# A nanobody against a Bradyrhizobium site-specific integrase/recombinase

The starting design was a nanobody that had no well-defined predicted position on its target, a site-specific integrase/recombinase from Bradyrhizobium. All structures and binding changes described here came from computation, and none was observed experimentally.

The target, possibly one domain of the protein: MILTDRLCEKRVAQRTKFYDRKCPGLYVSITAAGVATFSFKFTDRQTGKQRTGWLGIYNPETFTVEDARSKVYGLKAMGARPWPRPSATRRL

The starting nanobody: QLQLVESGGGLVQAGGSMRLSCAASGTIENYFMGWHRQAPGKQRELVAKILFFTIHYDDSVKGRFTISRDNTKNTVYLQMNSLKVEDTAVYYCAAQSFFGGDWDYWGQGTQVTVSS

Folding the sequences together gives this model.
């Protein structure tokens, strides 16, 4: 599906992941408590292993779907430069 | 490690204008750059941020403040117009890396005092 801010504000019965068709590898995870968290799934070029990097928590004023996409586009724009390693764990 | 230095703060009358600058020790093109402020006895709050092609403002400053950046000078600006006494705070420049939701790099802050 194409992620929207409206989706990030929905209630879910249990933790649910939604992948963005517009930005491959980007997904939002929404908890039953209504916390929406963006992550980026990618293949680590140094190890060949699939990794997930935490991007931020949805907030309509400070961190939107467009902001999450912009983080991923910034990573991809680094070209052949090594990507920064993800932080160890999500804050939540 | 990115180092950030704010300048341009000071005393200004209500209704006045002021421009803050944030000089970075390296390229800022690949960072989310933001201005935060902390008034006495309050928690630090995001005022504005700029990220490639998106800009966000706190509702209390919309239409009065403008964030901008000059990637060739590695500098971020905050133009503050129609200043109010409640804008009095220490203003901090910050940078957020691509992974992690926290602002990882901070300046020392610059005092802005708005008198009535």
């Amino acid at each position: 599906m194409i992620l929207t801010d409206r989706l990030c504000e929905k209630r879910v019965a249990q933790r649910t992941k939604f992948y963005d068709r517009k930005c491959p590898g980007l997904y939002v995870s929404i908890t039953a408590a209504g916390v929406a968290t963006f992550s980026f799934k990618f293949t680590d070029r140094q190890t060949g292993k699939q990794r997930t990097g935490w991007l931020g928590i949805y907030n309509p004023e400070t961190f939107t779907v467009e902001d999450a996409r912009s983080k991923v586009y910034g990573l991809k724009a680094m070209g052949a430069r090594p990507w920064p390693r993800p932080s160890a764990t999500r804050r939540l | 490690q990115l180092q950030l230095v704010e300048s341009g703060g000071g005393l200004v009358q209500a209704g006045g204008s002021m421009r803050l600058s944030c000089a970075a020790s390296g390229t800022i093109e690949n960072y989310f750059m933001g201005w935060h402020r902390q008034a006495p006895g309050k928690q630090r709050e995001l005022v504005a941020k700029i990220l490639f092609f998106t800009i966000h403002y706190d509702d209390s400053v919309k239409g009065r403040f403008t964030i901008s950046r000059d990637n060739t000078k590695n500098t971020v600006y905050l133009q503050m117009n129609s200043l109010k006494v409640e804008d009095t705070a220490v203003y901090y420049c910050a940078a957020q890396s691509f992974f992690g939701g926290d602002w990882d790099y901070w300046g020392q802050g610059t005092q802005v005092t708005v008198s009535s």

Numbering runs sequentially along each chain, without an antibody scheme. Each mutant was made from the best design so far, called the reference, and compared with it.

## CDR1 and the base of CDR3

Phe32→Leu, in CDR1, ranked worse than the start. Neither design could be placed reliably, so contacts could not explain the preference for the aromatic ring.

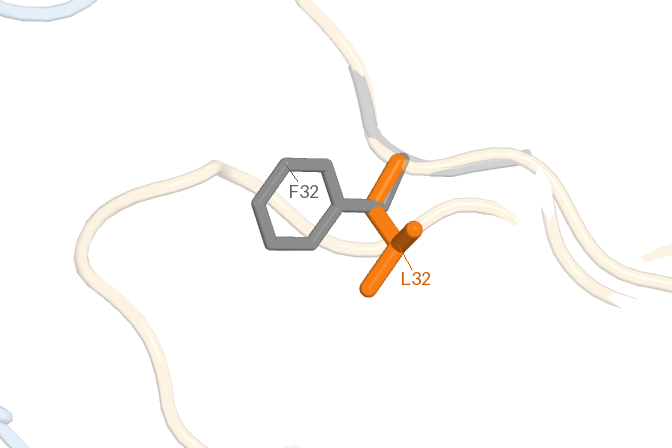
Phe32→Leu, with the old binder laid onto the new pose; close-ups show the old side chain in gray, the new in orange and target residues in blue, though none is near enough here. The close-ups each come from a single predicted structure, whose polar contacts are dashed; the discussion ignores those that don't recur across predictions.

Ser97→Pro, in CDR3, improved predicted binding and became the reference. The nanobody now had a defined pose, with the backbone of Pro97 hydrogen-bonded to target Lys71. Proline restricts the backbone and may have held the loop in a suitable shape.

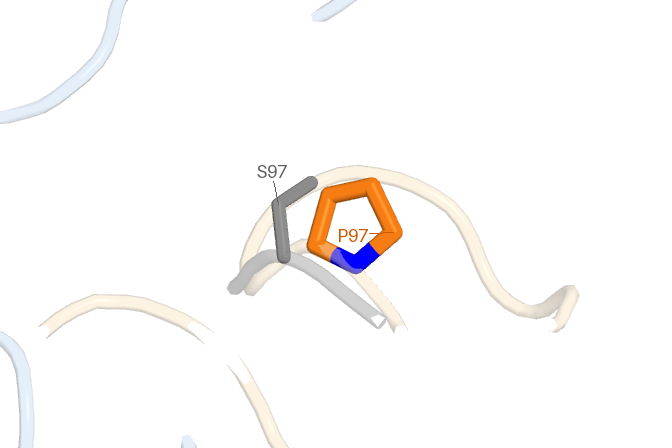
Ser97→Pro, with no target residue close enough to be drawn.

## Charged contacts and CDR3 packing

Lys49→Asp, in CDR2, ranked far worse. The lysine had formed a salt bridge with target Asp67 and a hydrogen bond to the backbone of target Thr62, whereas the mutant had no dependable pose. Aspartate probably turned an attraction into a repulsion.

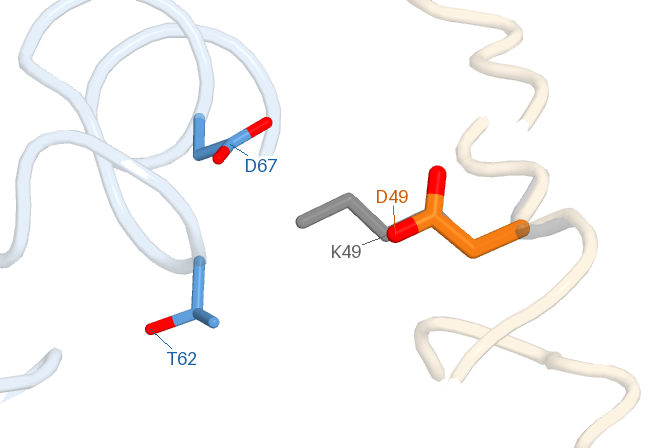
Lys49→Asp laid onto the reference pose, beside target Thr62 and Asp67.

Glu29→Tyr in CDR1, together with Phe98→Tyr in CDR3, reduced predicted binding and left the placement uncertain. Glu29 had paired with target Arg81, while Phe98 had rested on target Gly74 and Leu75. Either losing the salt bridge or bringing a hydroxyl to a nonpolar patch could have been responsible.

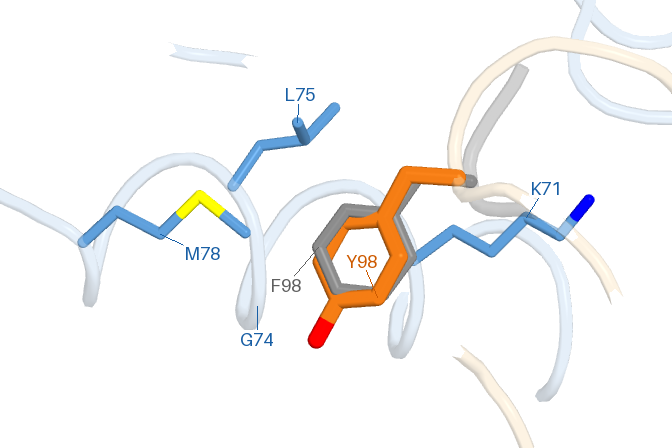
Phe98→Tyr near target Lys71, Gly74, Leu75 and Met78.

Phe98→Leu ranked better and was carried forward. Leucine kept the packing on target Gly74 and Leu75 and the backbone hydrogen bond to target Lys71, and also packed against that lysine. CDR2 gained contacts too: Leu51 and Phe52 with target Ser70, and Phe53 with target Arg69. The smaller side chain may have let both loops settle against the helix.

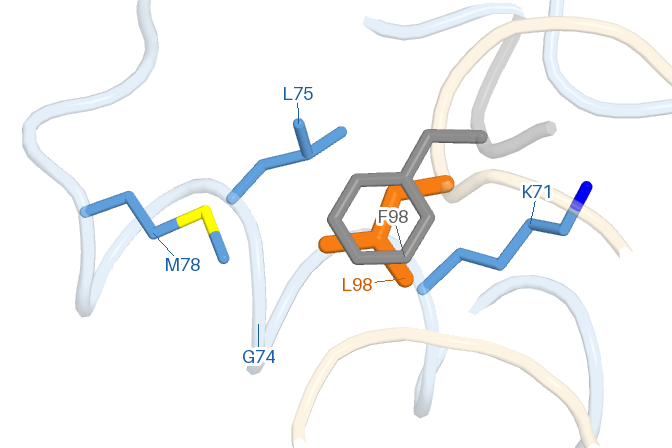
Phe98→Leu near target Lys71, Gly74, Leu75 and Met78.

## The target helix and neighbouring strands

Predicted binding fell sharply with Thr54→Gln in CDR2 plus Phe99→Tyr in CDR3, and no clear pose remained. Thr54 had hydrogen-bonded to target Asp67 and Ser70, and Phe99 had lain against target Phe42, Gly53, Leu55, Leu75 and Trp83. Glutamine may have been too long for those bonds, or the tyrosine hydroxyl unsuited to such hydrophobic surroundings.

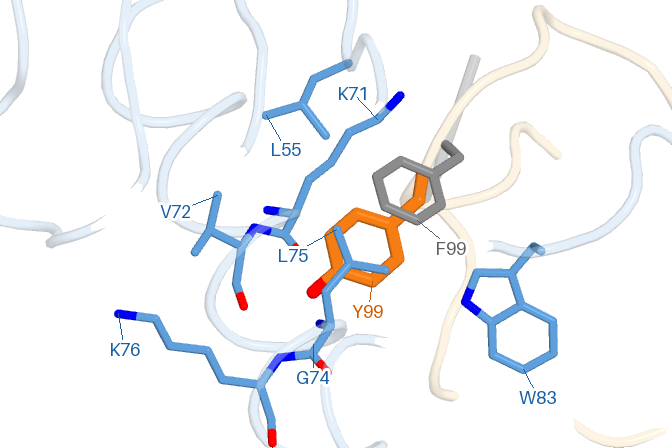
Phe99→Tyr laid onto the reference pose, with target residues including Leu55, Leu75 and Trp83.

Asn30→Ile in CDR1 with Asp102→Glu in CDR3 left predicted binding essentially unchanged, and the reference stayed. Isoleucine touched target Met78 as asparagine had, and neither acid at binder position 102 made a lasting contact. Elsewhere, the binder gained packing on target Pro86 but lost some contact with target Ser70.

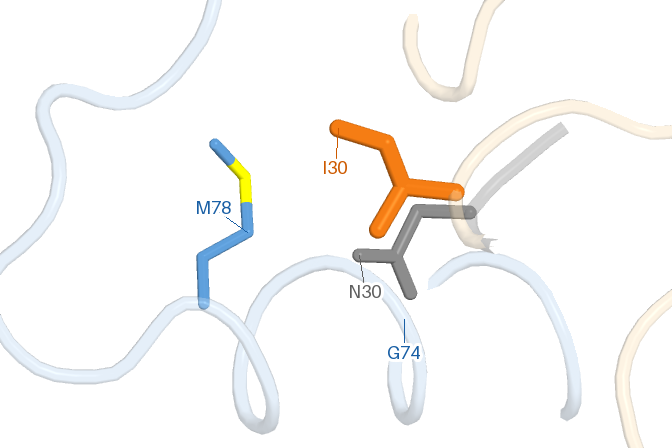
Asn30→Ile beside target Gly74 and Met78.

The mutant combining Leu51→Tyr in CDR2 with Leu98→Phe ranked far worse and could not be placed with confidence. Both leucines had packed against the helix at target Lys71. Phenylalanine at 98 was already the poorer choice, and a bulky ring at 51 may have added crowding.

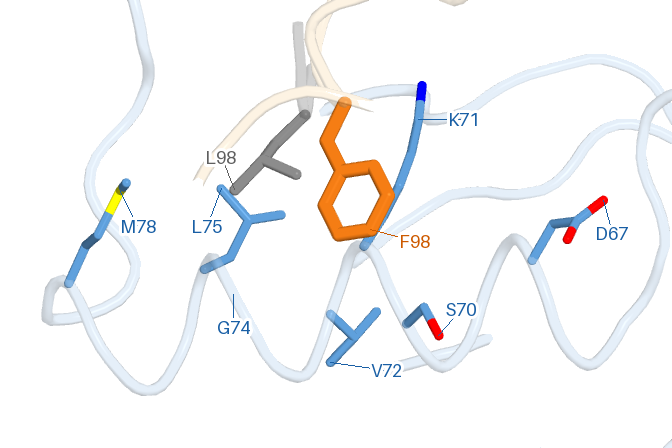
Leu98→Phe laid onto the reference pose, with target residues including Lys71, Gly74 and Leu75.

With Phe99→Ile and Asp104→Leu, both in CDR3, the modelled interface improved, and this mutant became the reference. Ile99 retained packing on target Phe42, Gly53 and Leu75 but gave up target Leu55 and Trp83. Asp104 had only grazed target Pro86, and Leu104 had no stable partner. Hydrogen bonds from Thr54 to target Asp67 and from Leu98 to target Lys71 also disappeared. The contacts therefore did not explain the gain, and neither replacement could be credited alone.

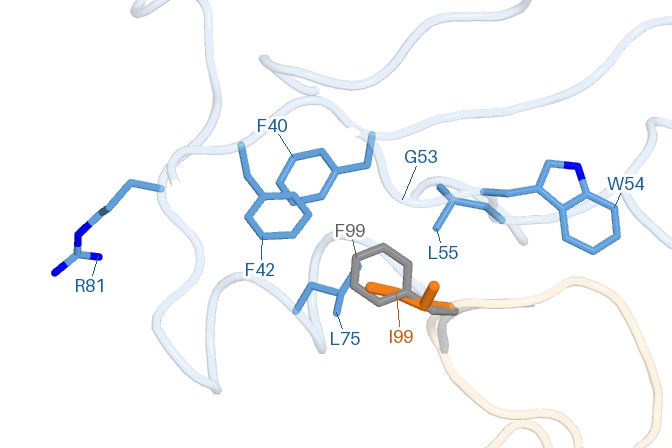
Phe99→Ile among target residues including Phe42, Gly53, Leu55 and Leu75.

Ile99→Pro with Gly100→Arg greatly reduced predicted binding, and the pose became uncertain. Next to the hydrophobic contacts of Ile99, Gly100 had used its backbone to hydrogen-bond with target Lys71 and the backbone of target Trp54. Proline could have distorted this pairing with the strand, or arginine may have found no room there.

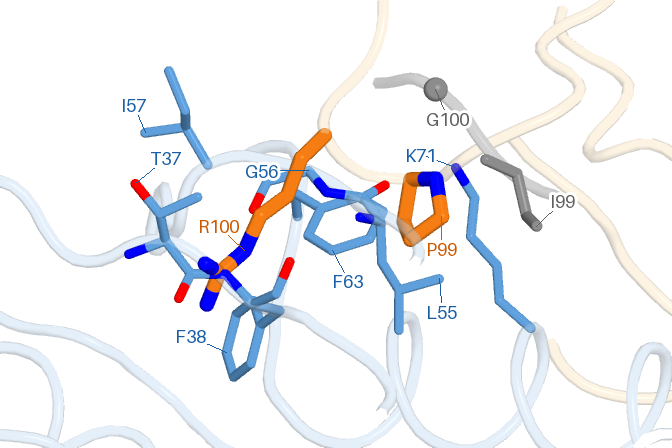
Ile99→Pro and Gly100→Arg laid onto the reference pose, with target residues including Leu55, Gly56, Phe63 and Lys71.

## CDR1 and CDR2 along the helix

Asn30→Asp ranked worse. Asparagine had packed against target Met78, which aspartate only brushed, and binder Ile99 exchanged its contact with target Phe42 for one with target Trp83. A negative charge was probably less welcome than a neutral group beside the methionine.

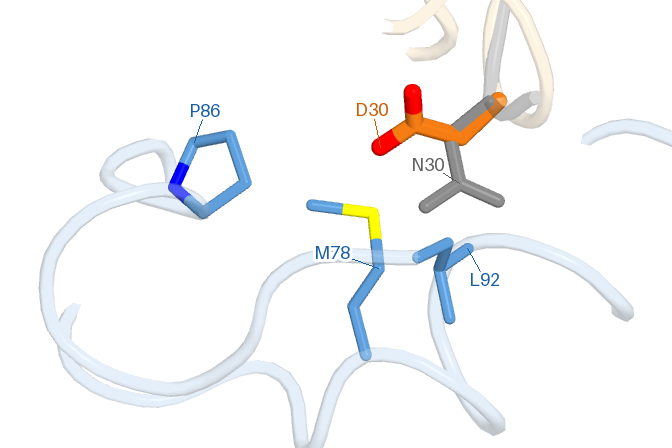
Asn30→Asp, with the old binder laid onto the new pose, near target Met78, Pro86 and Leu92.

Asn30→Trp ranked about level with the reference and was not kept. Tryptophan reached target Gly74 and Ala77 as well as Met78, while binder Phe53 lost its contact with target Arg69. Position 30 seemed to tolerate neutral side chains of quite different sizes without rewarding the extra surface.

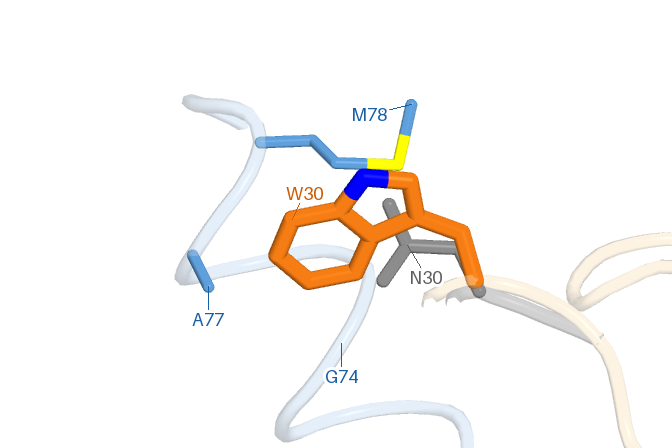
Asn30→Trp beside target Gly74, Ala77 and Met78.

With Phe32→Tyr and Thr54→Glu, the modelled interface deteriorated severely, leaving no reliable pose. Phe32 had packed against target Asp67 and Lys71, where an added hydroxyl might not fit. Thr54 had touched target Glu66 and hydrogen-bonded to target Ser70, so glutamate risked both repulsion and the loss of that bond. The two effects could not be separated.

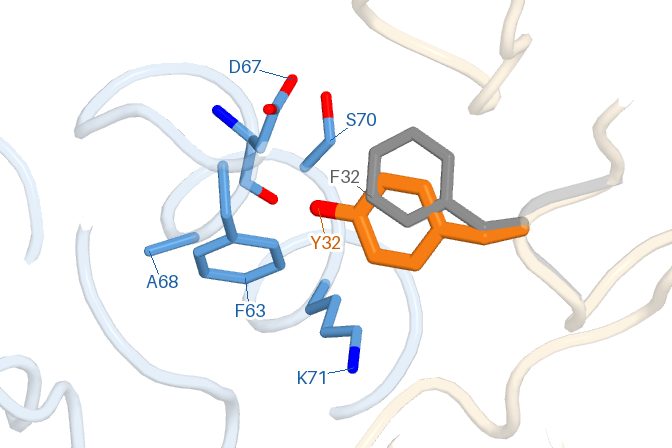
Phe32→Tyr laid onto the reference pose, with target residues including Phe63, Asp67 and Lys71.

Phe52→Met, in CDR2, reduced predicted binding. The ring had covered target Ser70, Tyr73 and Gly74, of which methionine kept only Tyr73. Its binder neighbour Phe53 also came away from target Arg69, Ser70 and Tyr73, suggesting that the flat, rigid ring at 52 helped seat this stretch of loop.

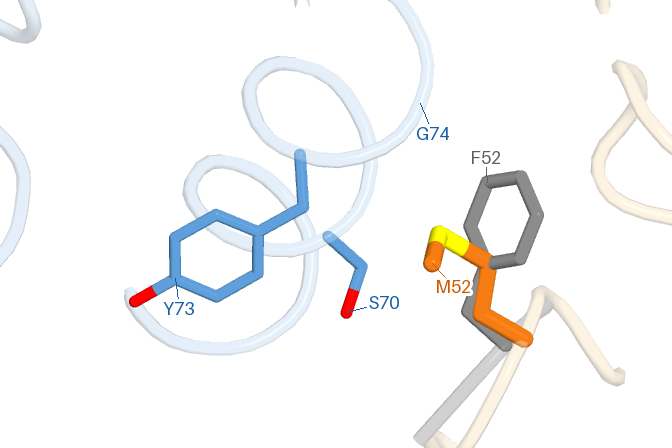
Phe52→Met, with the old binder laid onto the new pose, near target Ser70, Tyr73 and Gly74.

## Around target Lys71 and the loop before the helix

Leu98→Glu ranked far worse, with no settled placement. Leucine had lain against target Lys71, Gly74 and Leu75. Although the lysine offered a possible charge partner, the cost of burying a carboxylate on this largely nonpolar patch probably dominated.

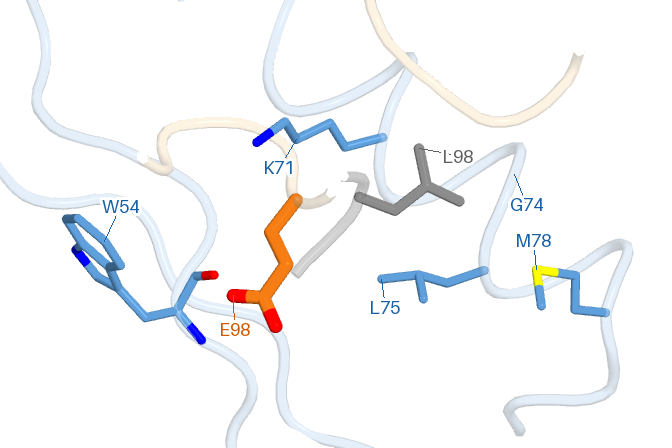
Leu98→Glu laid onto the reference pose, with target residues including Lys71, Gly74 and Leu75.

His56→Tyr in CDR2, combined with Pro97→Ser, strongly reduced predicted binding and left the pose undefined. His56 had packed against target Glu61 and hydrogen-bonded to its backbone, an arrangement the larger tyrosine might not reproduce. Serine also removed the proline whose backbone had bonded to target Lys71, reversing an earlier gain, which alone might account for the result.

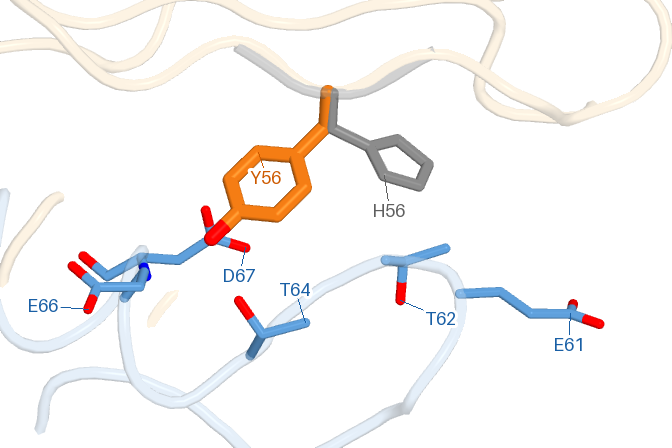
His56→Tyr laid onto the reference pose, with target residues including Glu61, Thr62 and Asp67.

Pairing His56→Tyr with Ile99→Phe ranked far worse as well, again without a trustworthy pose. The histidine's bond to target Glu61 and the isoleucine's packing on target Phe42, Gly53 and Leu75 were both at stake. Earlier references had docked with Phe99, so suspicion fell on Tyr56, though it was never tested alone.

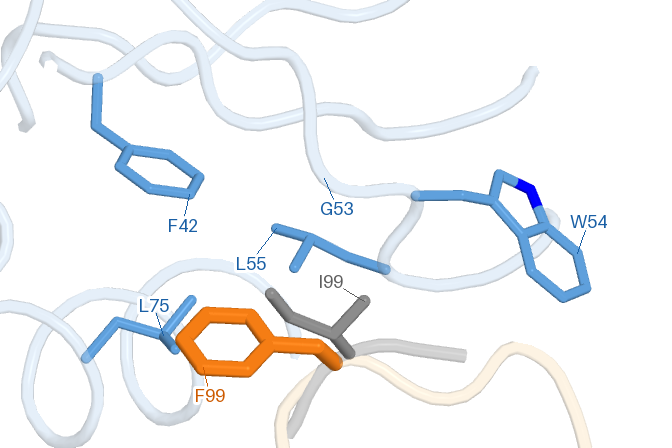
Ile99→Phe laid onto the reference pose, near target Phe42, Gly53, Trp54, Leu55 and Leu75.

After Pro97→Gln, the modelled interface deteriorated greatly and the nanobody lost its defined position. Glutamine could in principle make the same backbone hydrogen bond to target Lys71, so proline's advantage over both glutamine and serine probably lay in shaping the loop.

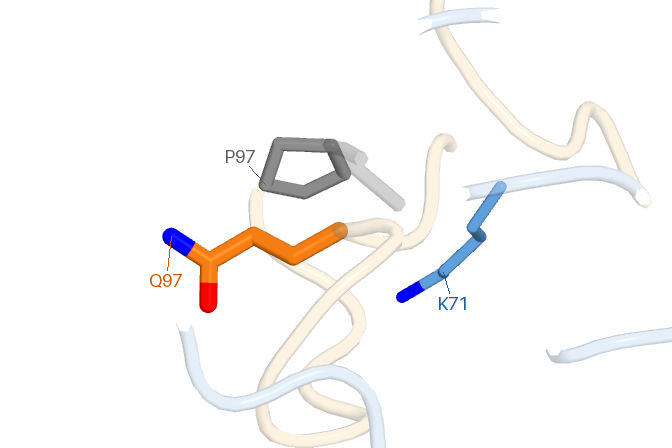
Pro97→Gln laid onto the reference pose, beside target Lys71.

Leu51→Trp ranked far worse and gave no convincing pose. Leucine had fitted against target Ser70 and Lys71, and the indole was probably too large for that space. This agreed with the earlier double mutant carrying tyrosine here.

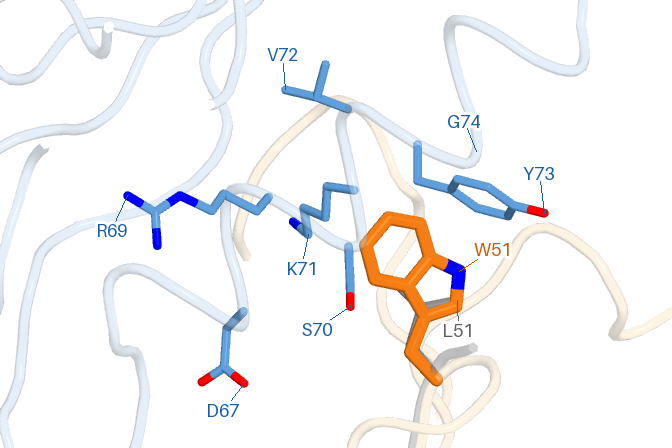
Leu51→Trp laid onto the reference pose, with target residues including Asp67, Ser70, Lys71 and Gly74.

## The interface as a whole

The best design carried Ser97→Pro, Phe98→Leu, Phe99→Ile and Asp104→Leu, all in CDR3. It ranked far better than the start, and its interface was predicted with moderate confidence.

Its sequence: QLQLVESGGGLVQAGGSMRLSCAASGTIENYFMGWHRQAPGKQRELVAKILFFTIHYDDSVKGRFTISRDNTKNTVYLQMNSLKVEDTAVYYCAAQPLIGGDWLYWGQGTQVTVSS

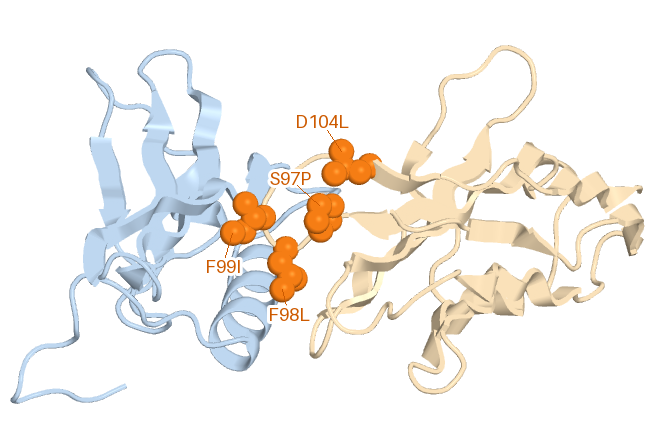
The final complex, with the target in pale blue, the binder in pale orange and side chains that differ from the start as orange spheres.

The predictions favored a binder that covered the target helix from Glu66 to Met78 and reached the strand at target Trp54. In CDR3, that meant proline at 97, leucine at 98 and a hydrophobic residue at 99, where isoleucine did best in the company of Leu104. Binder Gly100 supplied the backbone pairing with the strand and, like Gln96 and Pro97, hydrogen-bonded to target Lys71.

In CDR2, the predictions favored lysine at 49 opposite target Asp67, a moderately sized leucine at 51 and an aromatic ring at 52 beside Phe53. Binder Thr54 and His56 provided hydrogen bonds that appeared worth keeping, though they were only replaced in double mutants. In CDR1, phenylalanine was preferred to leucine at 32, while position 30 accepted varied neutral side chains.

The replacements to avoid, by these predictions, were acids at binder positions 30, 49 and 98, a large ring at 51, methionine at 52 and the loss of proline at 97. Every mutant that turned an interface phenylalanine into tyrosine also ranked worse, though always with a second replacement present.